User: Which surface does this nanobody cover on the crAss001_48 related protein from Aeromonas salmonicida?

Target sequence: MSDQHIERMRKEHAELCDRLSKLNAFITTDTFGNLAIDEQNRMKRQLVAMREYADMLEARLAAVEEFRAA

Starting nanobody: QVQLVESGGGLVQAGGSLRLSCAASGFTIEFLAMYWYRQAPGKEREWVAAISGSGRIIRYADSVKGRFTISRDNAKNTVYLQMNSLKPEDTAVYYCNVRKLDPSGQYGEYWGQGTQVTVSA

Co-folded model of the target and the binder:
Amino acid sequence: MSDQHIERMRKEHAELCDRLSKLNAFITTDTFGNLAIDEQNRMKRQLVAMREYADMLEARLAAVEEFRAA
Amino acid sequence: QVQLVESGGGLVQAGGSLRLSCAASGFTIEFLAMYWYRQAPGKEREWVAAISGSGRIIRYADSVKGRFTISRDNAKNTVYLQMNSLKPEDTAVYYCNVRKLDPSGQYGEYWGQGTQVTVSA
């Protein structure tokens, strides 16, 4: 895996985590609580999907560190 | 201001234990992967451990597996490195690290100033 590809993945992961943090913060607001219940449920499911994606990117990035240390 | 501050280093005998802390300020570590690195005098910085934002993905360098444990406490905004069965080869400055967007949306890599660990024979 090239250094350029690794850096692109690190940036993509950081951007995902920023959106994850913002969505999580929004879900705790009164504004979120006033949305239609179906939309509330969809956004909570979106948060779950984003966490799984972040975990997979983190696993791939950790594998890079393990390879470099070997 | 984004800041990482490592603490808990010191002088310890071989076979001993230390617990390092990395306190973050100016941002929350929630949802962010956090890393420990170390650098011995005259050597390149080397990766030690990683913990995912969720805490579900944890990895270690082969040289520390079974001896070191990384953990996080999001409520205290802190990452830890429990170091057991320390060896003189573990002597280094230990750094924590995060890669994140800043508030303006710019990607960056952030390091603490480090904490010295010295393991005597």
């Amino acid at each position: 895996m090239s250094d350029q590809h690794i850096e692109r993945m690190r940036k993509e992961h950081a951007e995902l985590c920023d959106r994850l943090s913002k969505l999580n913060a929004f879900i705790t607001t009164d504004t979120f609580g006033n949305l239609a219940i179906d939309e509330q449920n969809r956004m909570k499911r979106q948060l779950v999907a984003m966490r799984e994606y972040a975990d997979m990117l983190e696993a791939r990035l950790a594998a890079v560190e393990e390879f470099r240390a070997a | 201001q984004v800041q990482l501050v490592e603490s808990g280093g010191g002088l310890v005998q071989a076979g001993g234990s230390l617990r390092l802390s990395c306190a973050a300020s100016g941002f929350t570590i929630e949802f962010l992967a956090m890393y420990w690195y170390r650098q011995a005098p005259g050597k390149e910085r080397e990766w030690v451990a990683a913990i995912s934002g969720s805490g579900r993905i944890i990895r270690y360098a082969d040289s520390v597996k079974g001896r070191f444990t990384i953990s996080r406490d999001n409520a205290k905004n802190t990452v830890y490195l429990q170091m057991n069965s320390l060896k003189p080869e573990d002597t280094a400055v230990y750094y924590c690290n995060v890669r994140k967007l800043d508030p303006s949306g710019q990607y960056g890599e952030y390091w603490g100033q480090g904490t010295q660990v010295t393991v005597s024979a």

Advisor: It covers a helical face rich in charged side chains. CDR3 lies over the target's Arg10 to Asp18, CDR1 reaches Asn24, and CDR2 and the framework follow Arg51 to Glu66. Numbering is sequential along each chain, not an antibody scheme. All structures and binding effects here are computed, with no binder made or measured.

User: What does mutating the binder with Ser54His + Arg59Met + Tyr107Asp do?

Advisor: Predicted binding is much weaker, with no reliable pose. Originally, Ser54 hydrogen-bonds to target Asp55, Arg59 pairs with Glu66, and Tyr107 rests on Arg10, Lys11 and Ala14. Losing any of these could matter.

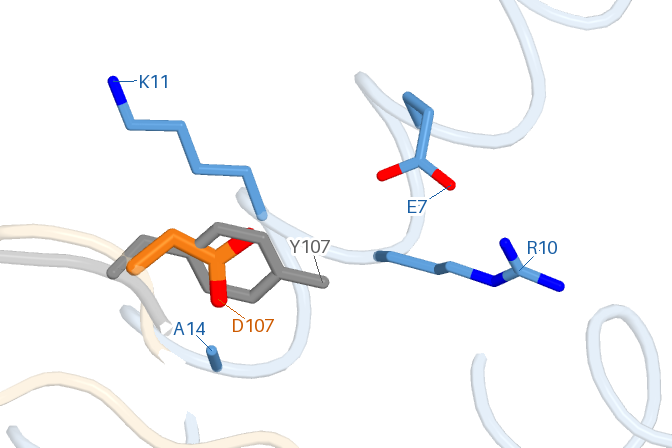
Tyr107Asp overlaid on the earlier pose near Arg10, Lys11 and Ala14, with old side chains gray, new ones orange and target residues blue. Each close-up shows one of several predicted models, with close polar atoms joined by dashes; the description keeps to bonds found in a majority of the models.

User: And Ala33Ile + Arg59Ser?

Advisor: Modelled binding is weaker. Ile33 in CDR1 reaches beyond target Glu58 to His13 and Leu61, but Ser59 cannot keep the salt bridge to Glu66. Hydrogen bonds to target Asp55 and Glu65 also disappear, perhaps outweighing the added packing.

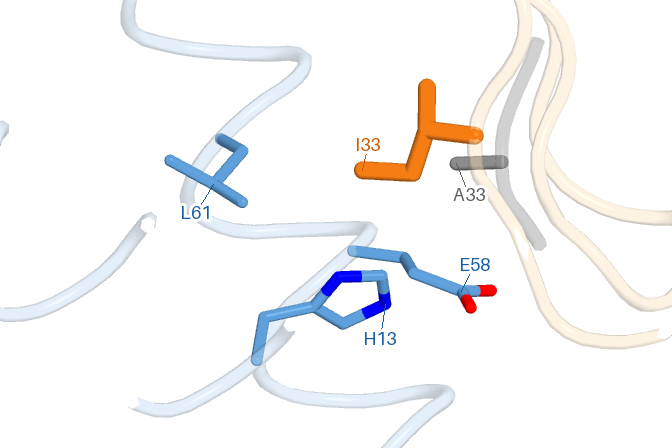
Ala33Ile beside target His13, Glu58 and Leu61.

User: What about Leu32Tyr + Gly53Ala?

Advisor: Predicted binding is stronger, so this variant becomes the working design. Leu32 only grazes target Cys17, whereas the tyrosine ring settles against it. Ala53 keeps the backbone hydrogen bond to target Glu58 and may stiffen CDR2. Either could account for the gain.

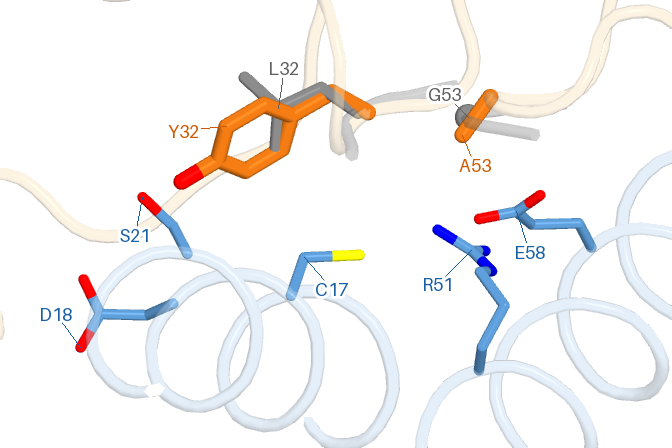
Leu32Tyr and Gly53Ala with target Cys17 and Glu58.

User: How does Tyr35Ala + Tyr107Arg compare?

Advisor: Computed binding is far weaker, and the placement is uncertain. Tyr35 only brushes target Leu61 and Glu65, though it may support the binder's loops. Arginine at 107 would bring positive charge beside target Arg10 and Lys11.

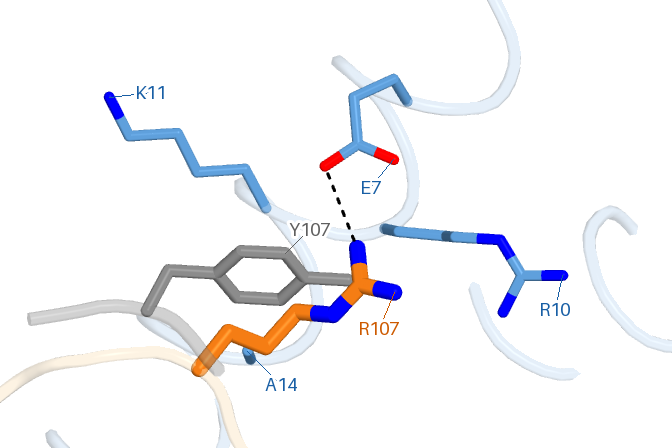
Tyr107Arg near target Arg10, Lys11 and Ala14.

User: And Ser52Asn + Tyr107Thr?

Advisor: Again, predicted binding is much weaker, without a dependable pose. Ser52 sits against target Glu58, where asparagine may be too large, and threonine lacks the ring that covers target Arg10, Lys11 and Ala14.

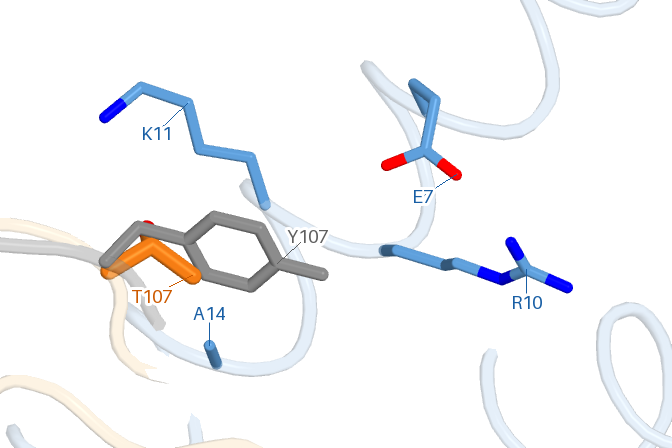
Tyr107Thr near target Arg10, Lys11 and Ala14.

User: What comes of Phe31Asn + Tyr32Trp + Arg99Val?

Advisor: Much weaker binding is predicted, with no clear docking. The mutations replace rings lying on target Ser21, Asn24 and Cys17. Valine removes the like-charge pairing of binder Arg99 with target Arg10, but probably their packing too.

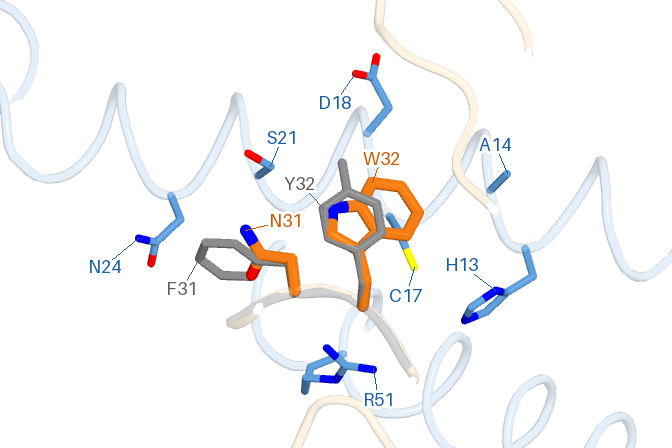
Phe31Asn and Tyr32Trp overlaid on the earlier pose near target Cys17, Ser21 and Asn24.

User: What about Arg56Pro + Leu101Met?

Advisor: This variant has weaker predicted binding. Met101 retains leucine's contacts with target Ala14, Glu15 and Asp18. Proline gives up the salt bridge to target Asp55 and constrains CDR2, making it the likelier cause.

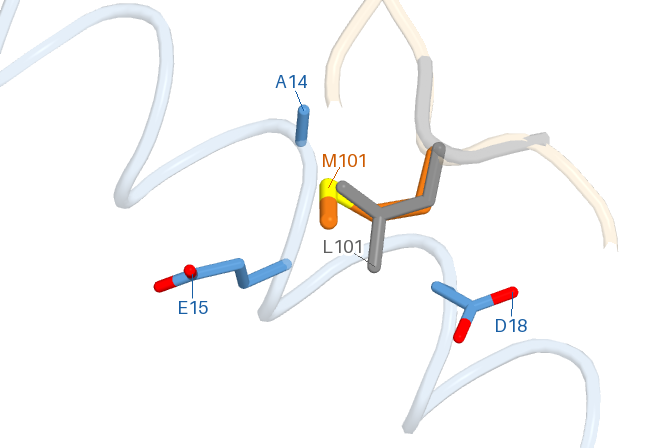
Leu101Met against target Ala14, Glu15 and Asp18.

User: And Ser52Asn + Leu101Lys?

Advisor: Modelled binding is far weaker, and no convincing pose emerges. Lysine might seem suited to target Glu15 and Asp18, but it replaces leucine's compact nonpolar surface. Asn52 appears in another much weaker variant, so lysine cannot be singled out.

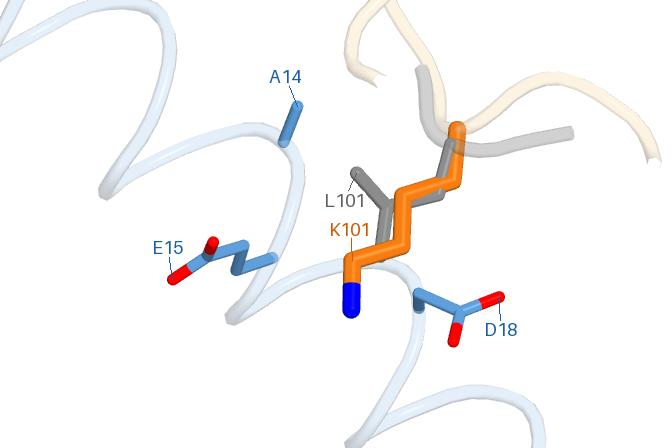
Leu101Lys near target Ala14, Glu15 and Asp18.

User: What does Tyr32Lys + Arg99Ile do?

Advisor: It makes predicted binding much weaker and the pose unreliable. The ring on target Cys17 goes, along with the arginine beside target Arg10. Removing that apparent repulsion again fails to rescue a variant.

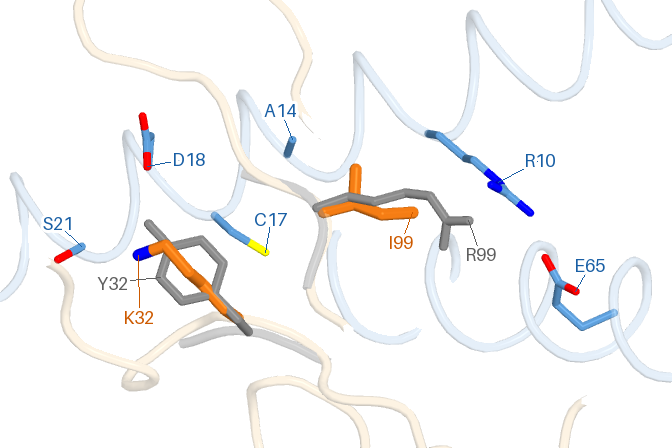
Arg99Ile and Tyr32Lys near target Arg10 and Cys17.

User: And Phe31Ile + Tyr32Arg?

Advisor: Computed binding is weaker. Ile31 leaves target Asn24 but touches Cys17, Leu20 and Ser21, and its backbone hydrogen-bonds to Arg51. Arg32 still meets target Cys17. The contacts don't explain the decline, though flat rings may fit better.

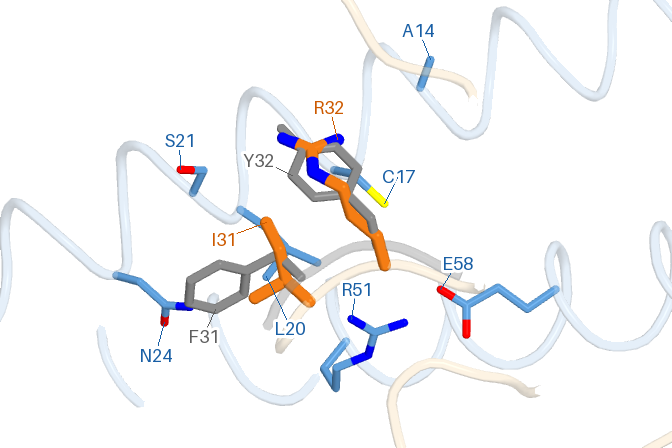
Phe31Ile and Tyr32Arg with target Cys17, Leu20, Ser21 and Arg51.

User: How about Arg59Asn + Lys100Ile + Leu101Ser?

Advisor: The prediction is much weaker binding, with no settled placement. Lys100 hardly meets the target, so likelier costs are Arg59's salt bridge to target Glu66 and Leu101's cover over Ala14, Glu15 and Asp18.

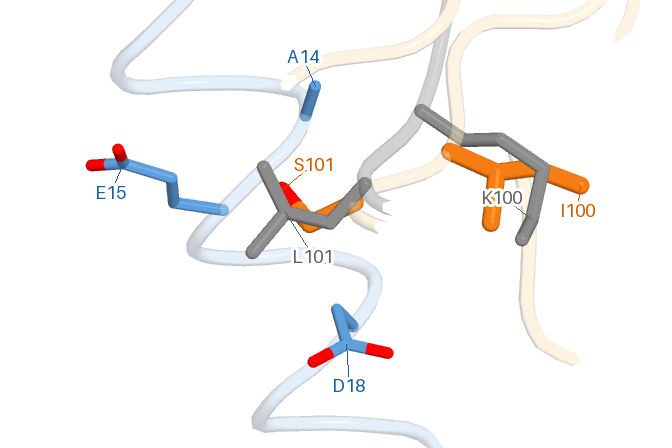
Leu101Ser and Lys100Ile near target Ala14, Glu15 and Asp18.

User: And Ile57Thr + Lys100Met?

Advisor: Predicted binding is stronger, and both mutations join the working design. Thr57 rests on target Ala59 as isoleucine does, while Met100, like lysine, only skims Ala14. These contacts leave the gain unexplained.

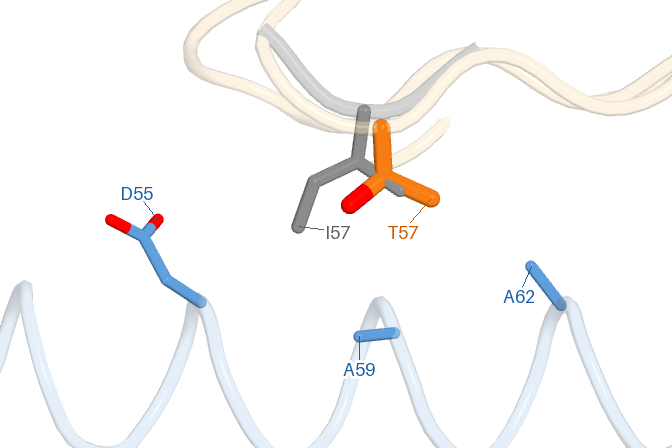
Ile57Thr beside target Asp55, Ala59 and Ala62.

User: What about Ser54Thr + Gly55Ser + Pro103Ser?

Advisor: Stronger binding is predicted, making this the working design. Ser54 by now scarcely reaches target Asp55, whereas Thr54, with its extra methyl, leans on Arg51. Binder positions 55 and 103 make no lasting contact before or after, but could influence loop shape.

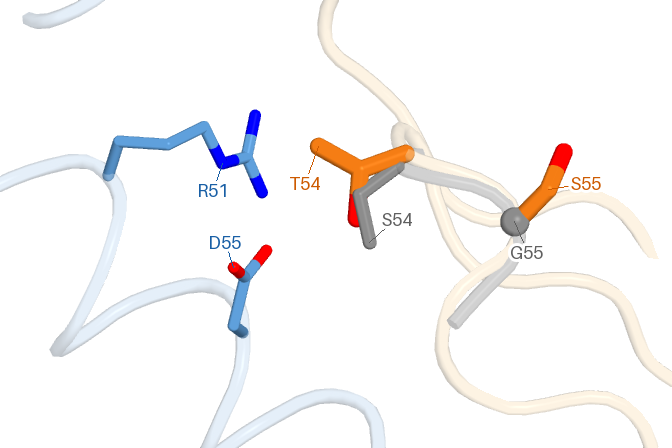
Ser54Thr and Gly55Ser near target Arg51 and Asp55.

User: And Arg56Tyr + Arg59Tyr + Tyr107Trp?

Advisor: Modelled binding is much weaker, with no trustworthy pose. Neutral tyrosines cannot reproduce the arginines' salt bridges to target Glu52, Asp55 and Glu66. Tryptophan also lacks the hydroxyl of Tyr107, a residue that now hydrogen-bonds to target Glu7.

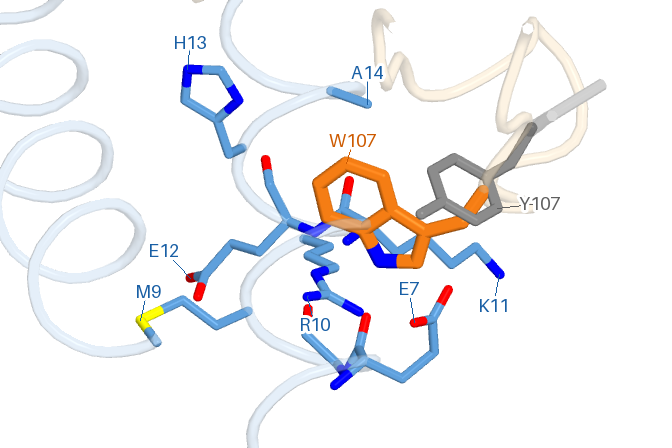
Tyr107Trp overlaid on the earlier pose near target Glu7, Arg10 and Lys11.

User: What happens with Tyr35Ser + Arg56Ser + Leu101Asp?

Advisor: Predicted binding is far weaker, and the docking is uncertain. The serines remove a ring on target Glu65 and the charge paired with Glu52 and Asp55. Aspartate at 101 would face target Glu15 and Asp18, probably repelling both.

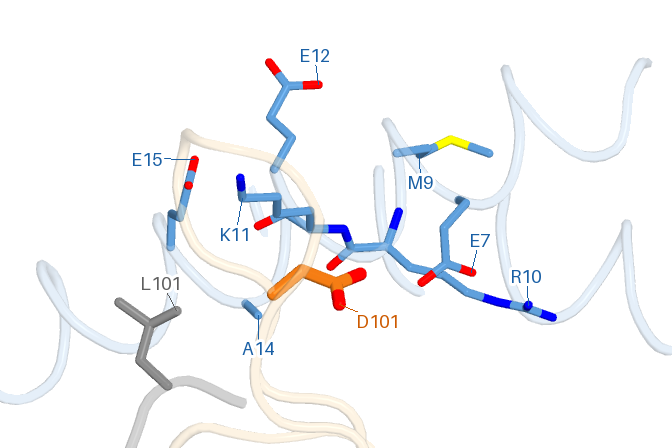
Leu101Asp overlaid on the earlier pose near target Lys11, Ala14 and Glu15.

User: And Ala53Gly + Thr57Ile?

Advisor: These reversions give much weaker predicted binding. Gly53 still hydrogen-bonds to target Glu58, and Ile57 still touches Ala59. Binder Lys65 loses its salt bridge to target Glu66, but other contacts appear, so the size of the drop is unexplained. At least one reverted position seems to matter.

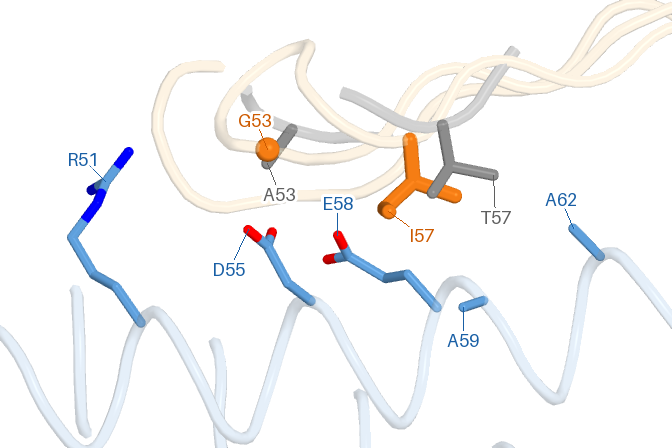
Thr57Ile and Ala53Gly with target Glu58 and Ala59.

User: How about Phe31Gln + Thr54Lys?

Advisor: Computed binding is far weaker, without a credible pose. Glutamine removes the ring on target Ser21 and Asn24, while lysine would put a positive charge where threonine touches target Arg51.

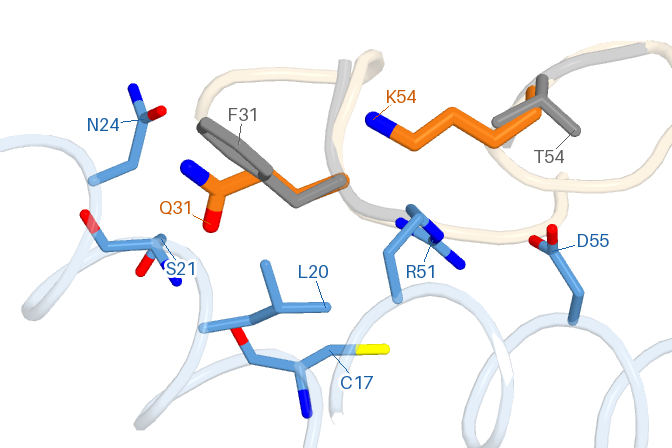
Phe31Gln and Thr54Lys overlaid on the earlier pose near target Ser21, Asn24 and Arg51.

User: And Phe31Ala + Tyr32His?

Advisor: Predicted binding is weaker. Ala31 gains a backbone hydrogen bond to target Arg51 but loses the packing on Ser21 and Asn24. His32 only grazes target Cys17 and Ser21, so smaller side chains seem to cover this helix less well.

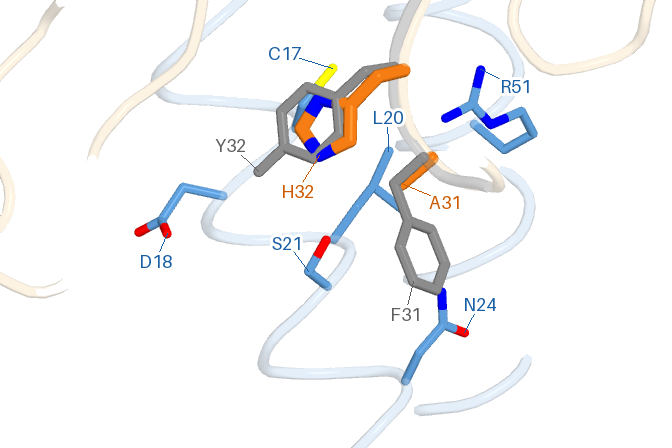
Phe31Ala and Tyr32His near target Cys17, Ser21, Asn24 and Arg51.

User: Which design is best overall?

Advisor: It carries Leu32Tyr + Gly53Ala + Ser54Thr + Gly55Ser + Ile57Thr + Lys100Met + Pro103Ser. Its predicted binding is much stronger than the starting design's, with a confidently modelled interface.

Final sequence: QVQLVESGGGLVQAGGSLRLSCAASGFTIEFYAMYWYRQAPGKEREWVAAISATSRTIRYADSVKGRFTISRDNAKNTVYLQMNSLKPEDTAVYYCNVRMLDSSGQYGEYWGQGTQVTVSA

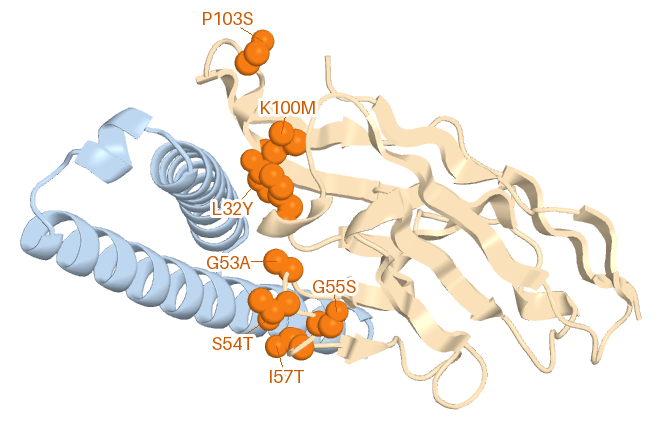
The final complex, with the target pale blue, the binder pale orange and side chains that differ from the start as orange spheres.

User: What does this target want from a binder?

Advisor: Every variant combines mutations, so individual preferences are inferred. Along the first helix, the predictions favor rings and nonpolar bulk: binder Phe31 on target Ser21 and Asn24, Tyr32 on Cys17, Leu101 on Glu15 and Asp18, and Tyr107 across Glu7, Arg10, Lys11 and Ala14.

Along the second, they favor positive charges facing acids, with binder Arg56 at target Glu52 and Asp55, and Arg59 and Lys65 at Glu66. Compact residues suit the space around target Arg51, Glu58 and Ala59, namely binder Ala33, Ser52, Ala53, Thr54 and Thr57. Binder Tyr35, Tyr37 and Trp47 add aromatic cover around target Glu65.

The predictions argue against stripping those rings or salt bridges, enlarging position 52, or putting charge at 101. They also favor keeping Arg99, despite the like charge of target Arg10 beside it.